# Nanobody variants against a phage gp6-like head-tail connector protein

Target, phage gp6-like head-tail connector protein: MIDLSTVKQHCNIEIDFTDDDNLLNIYMKMAAQYVSNVTRRNLYYSTEDEDYKNDPQSLLVDELIIGAMLQLIGHWYENREAINIGNAASEIPITTNMLLQPYIIYGV

Starting nanobody, numbered sequentially along the chain: QVQLVESGGGLVQAGGSLRLSCAASGRTFSSGVMAWFRQAPGKEREFVAAVSYDGSTKYADSVKGRFTISRDNAKNTVFLQMNSLKPEDTAVYYCAADRFVLDWSSEIGYDYWGQGTQVTVSS

Predicted starting complex, target first:
């Protein structure tokens, strides 16, 4: 499971700085949804989950998926004030999409 | 559809005990986090306790040592054992759950909520 301390470490945020915790929560949910949408799969942290066992389109959150989600969160956090001086970075990092390619289910 | 249903609330004397239960249906949370929040009249809803799929727990400071959260993944159910109850614990207690919860003490992390169960602690 990705935890708050790992996300803060990735984003270079001090552990005891809590002002952005709600924003990071939102980014975490956005990252899970983005990966689910790109791969066309439903994400699970555990193979013991009964819904995981019964889902033909399940995706276990392994180290590569964790990496992709952290890159997404870090990208959105870095660009959270994207409306300054026209240098907003709106594109998802290409390495994130490369990490997800092997997991995509094509077609129905 | 996903439903979370709380039970076990009621009226109890100060110093007493209650055990709350929350059963989830329509979606399993055995790979996620299940939590309890509470809302006293006229106050904002506040975090009480959470337990993740691996058994890790978090408690609000006001309940540490008195409340114990636990879960039964086979039944998709979370429990809150409340001991040494105080009048200040009087509130509607809400069950919440989700799979991708980063900050367990924040309401924002939980998309699925029960309708609540009343706990009243008389002095």
């Amino acid at each position: 499971m990705i935890d708050l301390s790992t996300v803060k470490q990735h984003c270079n945020i001090e552990i005891d700085f809590t002002d952005d915790d709600n924003l990071l929560n939102i980014y975490m949910k956005m990252a899970a949804q983005y990966v689910s949408n790109v791969t066309r799969r439903n994400l699970y942290y555990s193979t013991e989950d009964e819904d995981y066992k019964n889902d033909p389109q399940s995706l276990l959150v392994d180290e590569l998926i964790i990496g992709a989600m952290l890159q997404l969160i870090g990208h959105w956090y870095e660009n959270r004030e994207a409306i300054n001086i026209g240098n907003a970075a709106s594109e998802i990092p290409i390495t994130t999409n490369m990490l997800l390619q092997p997991y995509i289910i094509y077609g129905v | 559809q996903v439903q979370l249903v709380e039970s076990g609330g009621g009226l109890v004397q100060a110093g007493g005990s209650l055990r709350l239960s929350c059963a989830a249906s329509g979606r399993t949370f055995s790979s996620g986090v299940m939590a309890w929040f509470r809302q006293a009249p006229g106050k904002e809803r506040e975090f009480v306790a959470a337990v993740s799929y691996d058994g890790s727990t978090k408690y609000a400071d006001s309940v540490k040592g008195r409340f114990t959260i636990s879960r039964d993944n086979a039944k998709n159910t979370v429990f809150l054992q409340m001991n040494s109850l105080k009048p200040e614990d009087t509130a509607v207690y809400y069950c919440a759950a989700d799979r991708f919860v980063l900050d367990w003490s924040s309401e924002i992390g939980y998309d699925y909520w029960g309708q609540g169960t009343q706990v009243t602690v008389s002095s």

All structures and binding outcomes here are computed predictions, not measurements.

## Variant 1

The binder gets proline in place of Arg27, in CDR1, and methionine in place of Phe100, in CDR3. Arg27 only grazes the target's Asp51, while Phe100 nestles among its Met28, Ala32, Leu43, Tyr45 and Val61.

Predicted binding is far worse than that of the starting design, which remains the working design. No reliable complex emerges. Flexible methionine may fill the hydrophobic patch less well than a ring, or proline may distort CDR1.

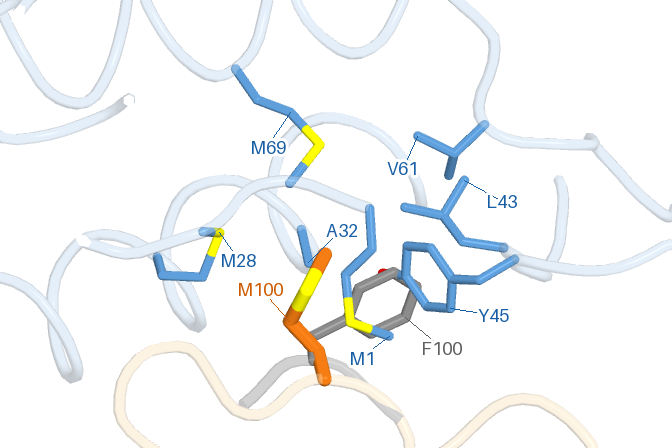
Methionine in place of Phe100 near the target's Met28, Leu43 and Tyr45, with the old side chain gray, the new one orange and target residues blue. Here and below, any dashes link polar atoms that lie close in one sampled model; the text counts only contacts that most of the models share.

## Variant 2

Phenylalanine goes in place of Tyr53, in CDR2, and tyrosine in place of Phe100. Tyr53 rests against the target's Met1 and Tyr45 and hydrogen-bonds to the Met1 backbone.

The model suggests that these mutations severely hinder recognition, leaving the binder's position uncertain. One ring loses a hydroxyl and the other gains one, which could be costly to bury in a nonpolar patch.

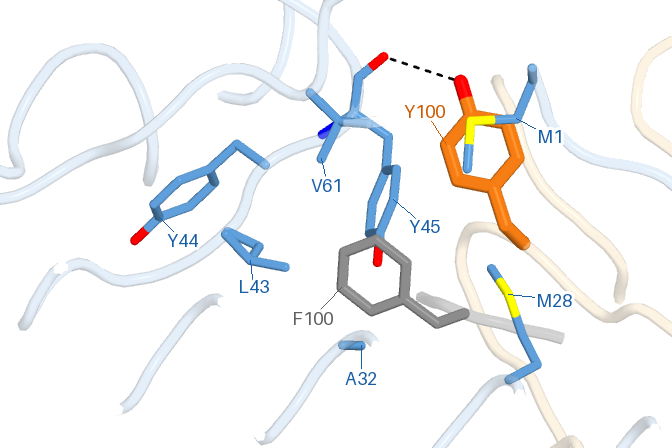
Tyrosine in place of Phe100, with the target's Met28, Ala32, Leu43 and Tyr45.

## Variant 3

Tyrosine in place of Phe100 now comes with glutamine in place of Gly109, a CDR3 residue that brushes the target's Asn25 and Lys29.

This variant is predicted to bind far less tightly than the working design, with no dependable docking. The hydroxyl is again a suspect, though glutamine may also crowd a spot where glycine needs little room.

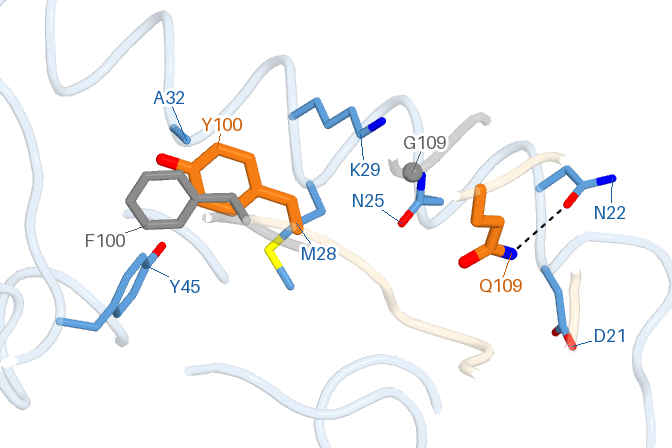
Tyrosine in place of Phe100 and glutamine in place of Gly109, with the target's Asn25, Met28, Lys29 and Tyr45.

## Variant 4

The binder takes valine in place of Phe100, at the hydrophobic patch, and glutamate in place of Gly109, beside the target's Lys29.

With these mutations, computed binding goes down sharply and no convincing complex forms. Valine offers less packing surface, and any attraction between glutamate and that lysine appears insufficient to compensate.

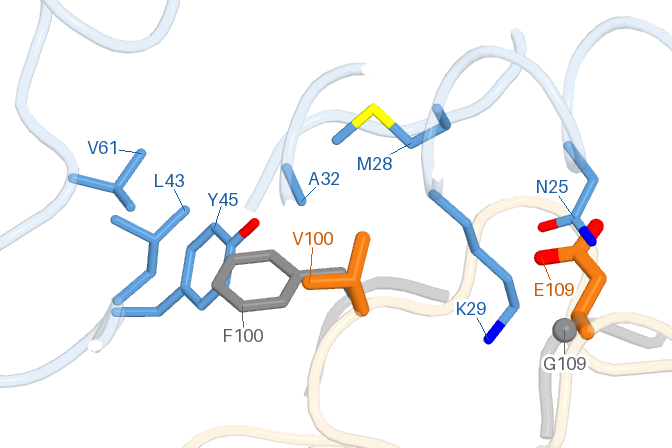
Valine in place of Phe100 and glutamate in place of Gly109, with the target's Met28, Lys29, Leu43 and Tyr45.

## Variant 5

Asparagine goes in place of Thr28, in CDR1, and leucine in place of Asp111, in CDR3. Thr28 hydrogen-bonds to the target's Asp49 and Asp51, and Asp111 forms a salt bridge with its Lys29.

The change seems to hurt predicted binding badly, and the binder cannot be placed reliably. Leucine cannot pair with a charge, and asparagine may not reproduce threonine's hydrogen-bond geometry.

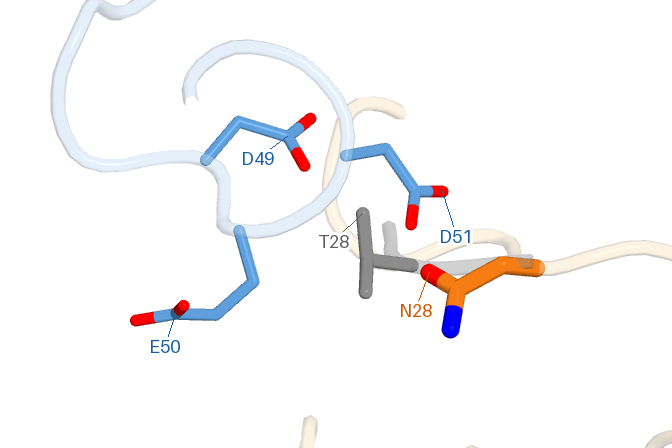
Asparagine in place of Thr28, with the target's Asp49, Glu50 and Asp51.

## Variant 6

The mutations are aspartate in place of Ser52, a CDR2 residue that skims the target's Met1, and alanine in place of Val101, a CDR3 residue with no lasting target contact.

When these go into the binder, predicted affinity falls. Asp52 presses against Met1, and Ala101 just reaches the target's Asn25. A charge beside methionine may be unwelcome, or valine may have supported the loop, but the contacts do not settle it.

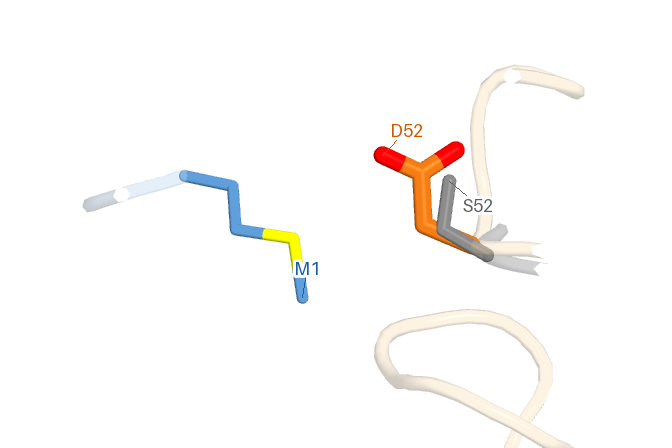
Aspartate in place of Ser52, with the target's Met1.

## Variant 7

Aspartate in place of Ser52, by the target's Met1, returns with arginine in place of Val101.

Modelled binding is far worse than that of the working design, and no trustworthy pose remains. Only position 101 differs from variant 6, so arginine fares worse than alanine there, perhaps because it is too bulky.

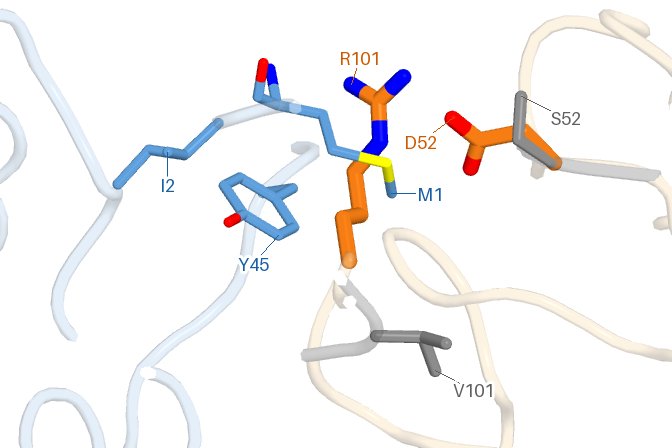
Arginine in place of Val101 and aspartate in place of Ser52, laid onto the earlier design's pose, with the target's Met1, Ile2 and Tyr45.

## Variant 8

The binder gets tryptophan in place of Asp98, in CDR3, and glutamate in place of Gly109. Asp98 forms a salt bridge with the target's Lys29, which Gly109 lightly touches.

The model suggests that the pair greatly hinders recognition, and the docking is unresolved. Lost charge pairing or added bulk near the lysine could be responsible.

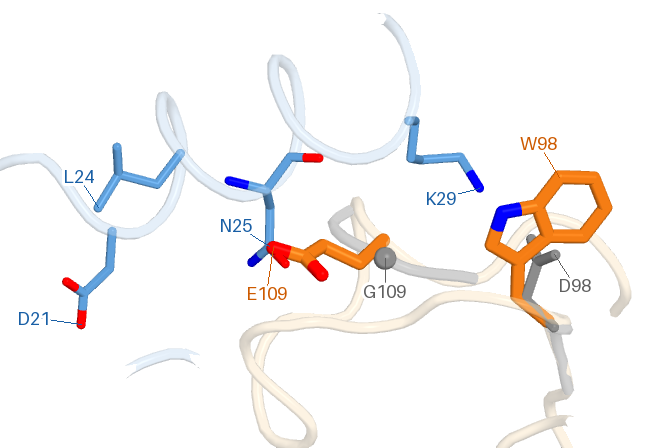
Tryptophan in place of Asp98 and glutamate in place of Gly109, laid onto the earlier design's pose, with the target's Asn25 and Lys29.

## Variant 9

CDR3 receives serine in place of Asp103 and threonine in place of Ile108. Asp103 sits near a like charge, the target's Asp21, and its backbone hydrogen-bonds to the target's Asn25. Ile108 leans on the target's Asn22.

This variant is predicted to bind more tightly and becomes the working design. Ser103 keeps the backbone bond and hydrogen-bonds to Asp21. Thr108 hydrogen-bonds to Asn22 and Asn25 and, through its backbone, to the target's Lys29. The binder's Leu102 loses its packing against Asn25. Relieving repulsion and matching a polar helix face with hydroxyls probably explain the gain, though their shares are unknown.

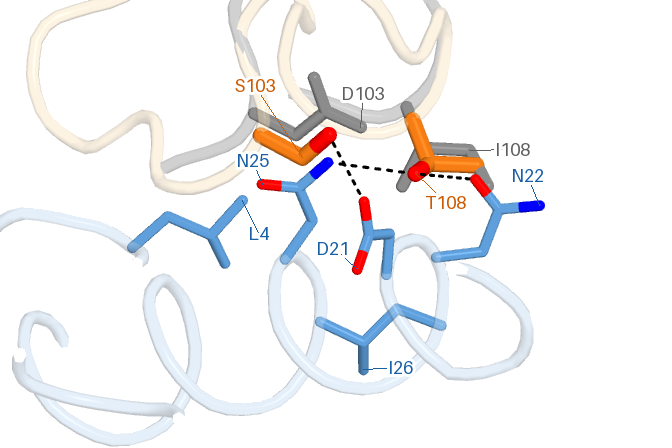
Serine in place of Asp103 and threonine in place of Ile108, with the target's Asp21, Asn22 and Asn25.

## Variant 10

Lysine goes in place of Asp98, earlier paired with the target's Lys29, and aspartate in place of Ser106, a CDR3 residue hydrogen-bonded to the target's Asn22.

With both mutations, expected binding drops steeply and the complex is ill-defined. Each may create repulsion, Lys98 with the target's Lys29 and Asp106 with its Asp21.

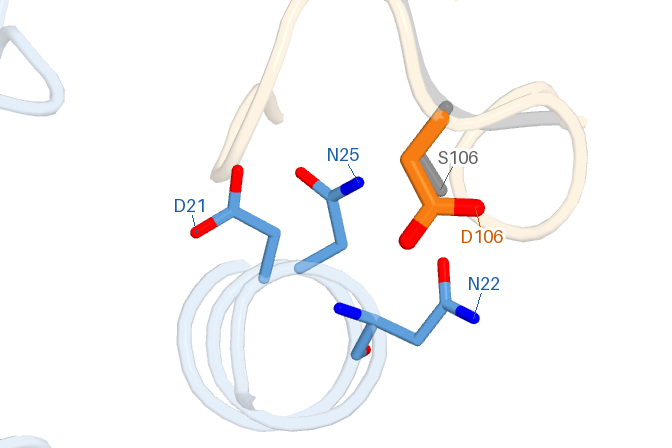
Aspartate in place of Ser106, laid onto the earlier design's pose, with the target's Asp21, Asn22 and Asn25.

## Variant 11

The binder takes isoleucine in place of Thr28, which hydrogen-bonds to the target's Asp49 and Asp51, and valine in place of Phe100, at the hydrophobic patch.

The change seems to hurt predicted binding, although the binder still docks. Ile28 merely grazes the target's Asp49 and Glu50, and Val100 reaches its Met28 and Tyr45 but not Ala32 or Leu43. The binder's Arg27 gains a salt bridge with Asp51, while its Ser31, Tyr53 and Arg99 lose some packing. Lost hydrogen bonds and an underfilled patch are plausible causes.

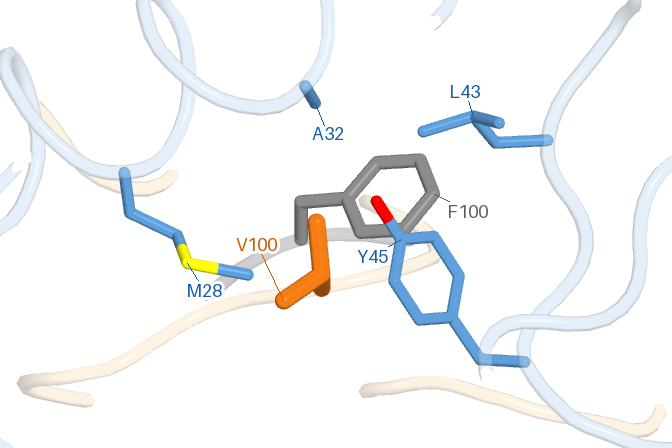
Valine in place of Phe100, with the target's Met28, Ala32, Leu43 and Tyr45.

## Variant 12

Tyrosine in place of Phe100, at the same patch, accompanies lysine in place of Gly109, beside the target's Asn25 and Lys29.

When these go in, modelled affinity falls heavily, with no credible pose. Tyr100 has now fared poorly with different partners, suggesting that the patch disfavors its hydroxyl, but Lys109 could also repel Lys29.

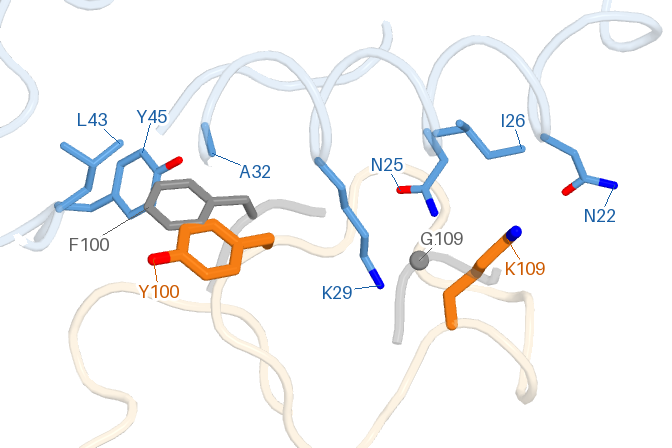
Tyrosine in place of Phe100 and lysine in place of Gly109, with the target's Asn25, Lys29, Leu43 and Tyr45.

## Variant 13

The mutations are lysine in place of Gly109 and glycine in place of Asp111. Both old residues touch the target's Lys29, Asp111 through a salt bridge.

Predicted binding is far worse than that of the working design, and the binder's placement is unclear. Removing an acid while adding a base probably makes this stretch a poor partner for lysine.

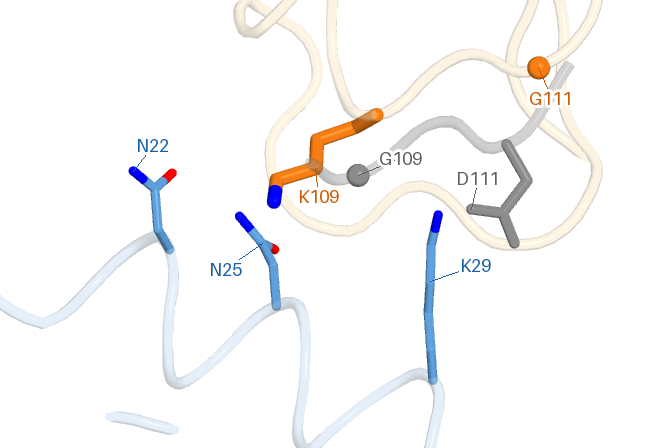
Lysine in place of Gly109 and glycine in place of Asp111, with the target's Asn22, Asn25 and Lys29.

## Variant 14

CDR2 gets glycine in place of Ser52 and phenylalanine in place of Tyr53. Ser52 skims the target's Met1, while Tyr53 now lies against its Met1 and Ser46 without the earlier hydrogen bond.

The model suggests that the pair enhances recognition, and this becomes the working design. Gly52 has no regular target contact, and Phe53 adds packing against the target's Tyr45. The hydroxyl looks dispensable, and glycine may let the ring settle. Phe53 was also in variant 2, which points toward Tyr100 as the problem there.

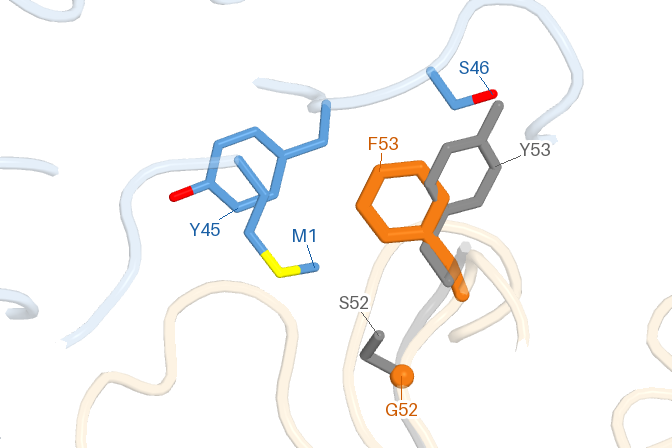
Phenylalanine in place of Tyr53 and glycine in place of Ser52, with the target's Met1, Tyr45 and Ser46.

## Variant 15

Isoleucine goes in place of Thr28, the partner of the target's Asp49 and Asp51, and arginine in place of Gly109, near its Lys29.

This variant is expected to bind far less tightly than the working design and yields no reliable complex. Ile28 allowed docking in variant 11, so suspicion falls on Arg109. Neutral, acidic and basic replacements for Gly109 have all fared badly, hinting at tight space or a backbone shape needing glycine, though none came alone.

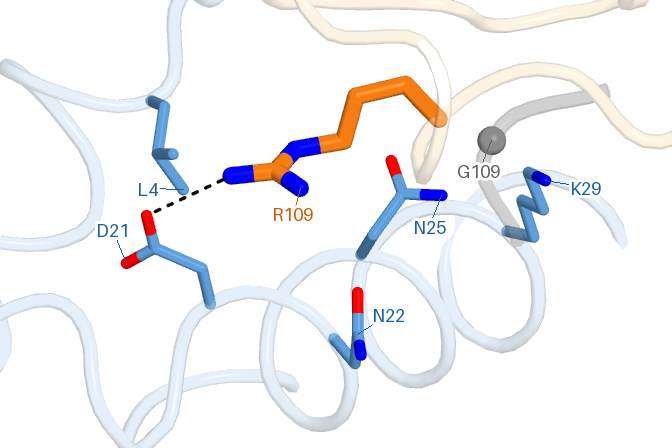
Arginine in place of Gly109, with the target's Asn22, Asn25 and Lys29.

## Variant 16

The binder takes lysine in place of Arg27, which grazes the target's Asp51, and valine in place of Leu102. That CDR3 leucine contacts the target's Ile2, Asp3, Leu4, Val7, Leu24 and Met28, and its backbone hydrogen-bonds to the target's Asn25.

With these mutations, predicted binding goes up, making this the working design. Lys27 remains marginal. Val102 keeps Leu4, Leu24, Met28 and the backbone bond, and packs against Asn25, but gives up Ile2, Asp3 and Val7. The binder's Arg99 gains a salt bridge with the target's Asp49. A smaller side chain may seat the loop better, though neither mutation is isolated.

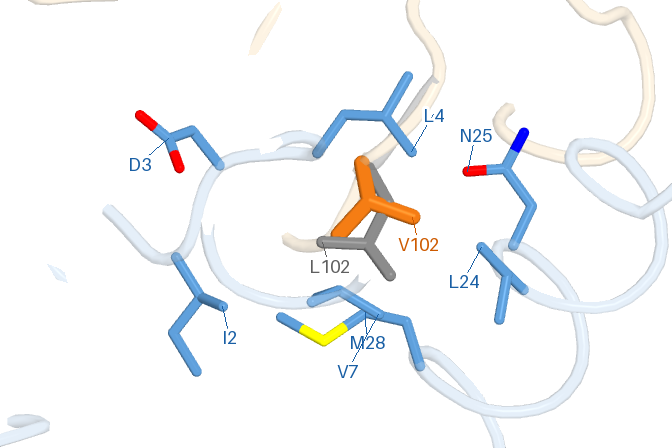
Valine in place of Leu102, with the target's Leu4, Leu24, Asn25 and Met28.

## Variant 17

Glutamate goes in place of Lys58, a CDR2 residue without steady target contact, and leucine in place of Trp104, a CDR3 residue that brushes the target's Met1.

The change seems to do little to predicted binding, so the working design stays. Neither new residue engages the target, which probably explains the tolerance. The binder's Val102 picks up the target's Ile2, while its Arg99 loses the bridge to Asp49.

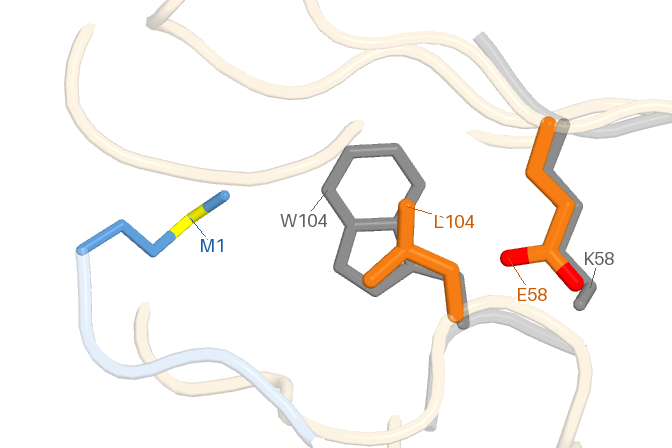
Leucine in place of Trp104 and glutamate in place of Lys58, with the target's Met1.

## Variant 18

CDR1 receives phenylalanine in place of both Thr28 and Val33. Thr28 hydrogen-bonds to the target's Asp49 and Asp51, and Val33 rests on its Met1.

When these rings go in, computed affinity falls sharply, with no dependable docking. Phenylalanine lacks threonine's hydroxyl, and either ring may be too large for its site.

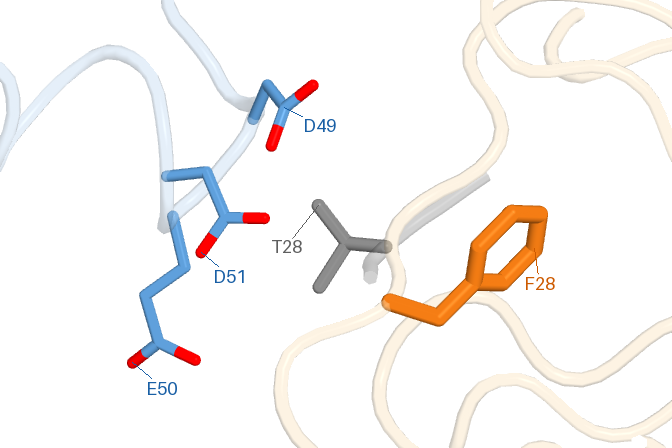
Phenylalanine in place of Thr28, with the target's Asp49, Glu50 and Asp51.

## Variant 19

The binder gets proline in place of Ser30, in CDR1, and phenylalanine in place of Asp111. Ser30 lightly touches the target's Glu48, Asp49 and Glu50, while Asp111 pairs with its Lys29.

Predicted binding is far worse than that of the working design. Neither new residue holds a target contact, so the salt bridge is gone. The binder's Thr28 also loses its hydrogen bond to Asp49 and the backbone-mediated bonds with the target's Asp51, possibly because proline reshapes CDR1.

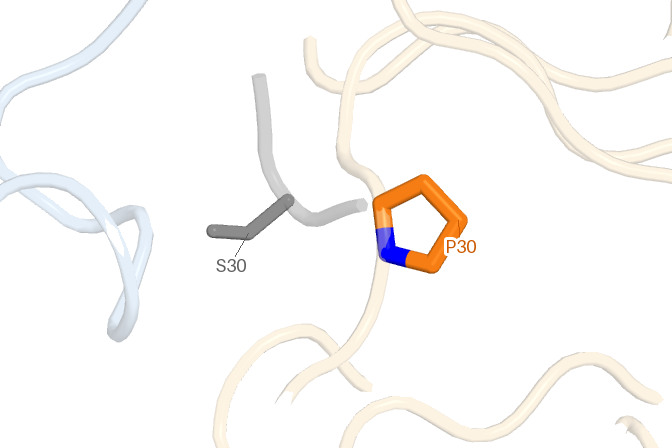
Proline in place of Ser30, with the old binder laid onto the new pose and no target residue near enough to draw.

## What the target wants from a binder

The best design is variant 16: QVQLVESGGGLVQAGGSLRLSCAASGKTFSSGVMAWFRQAPGKEREFVAAVGFDGSTKYADSVKGRFTISRDNAKNTVFLQMNSLKPEDTAVYYCAADRFVVSWSSETGYDYWGQGTQVTVSS

It carries Lys27, Gly52, Phe53, Val102, Ser103 and Thr108. Its interface is modelled with confidence, and it is predicted to bind far better than the starting nanobody.

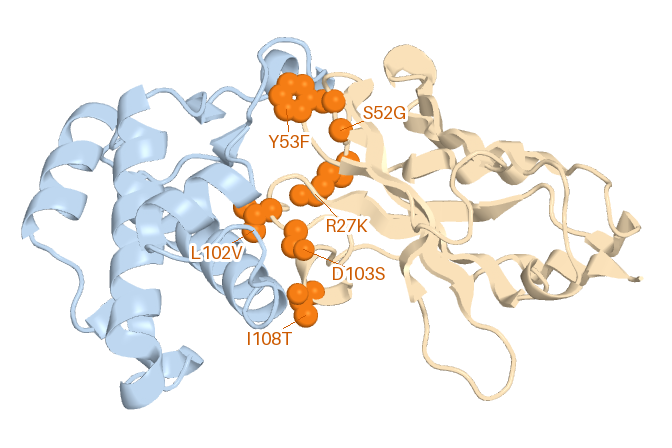
The whole final complex, with the target pale blue, the binder pale orange and side chains that differ from the start as orange spheres.

The predictions favor a well-fitted hydrophobic center. The binder's Phe100 covers the target's Met28, Ala32, Leu43 and Tyr45, and compact Val102 meets its Leu4, Leu24 and Met28. The binder's Val33 and Phe53, the latter next to Gly52, lie against the target's Met1.

Around that center, they favor small hydroxyl side chains: binder Thr28 and Ser31 at the target's acidic Asp49 to Asp51 stretch, and binder Ser103, Ser106 and Thr108 along its Asp21, Asn22 and Asn25. Charges do best as complements, with binder Arg99 facing the target's Asp49 and Asp51, and binder Asp111 facing its Lys29.

The predictions argue against replacing the binder's Thr28, Asp98, Phe100, Gly109 or Asp111, putting arginine at position 101, or bringing like charges near the target's Asp21 or Lys29. Binder positions 58 and 104 appear tolerant. Because every mutation came paired with another, these preferences for individual positions remain inferences.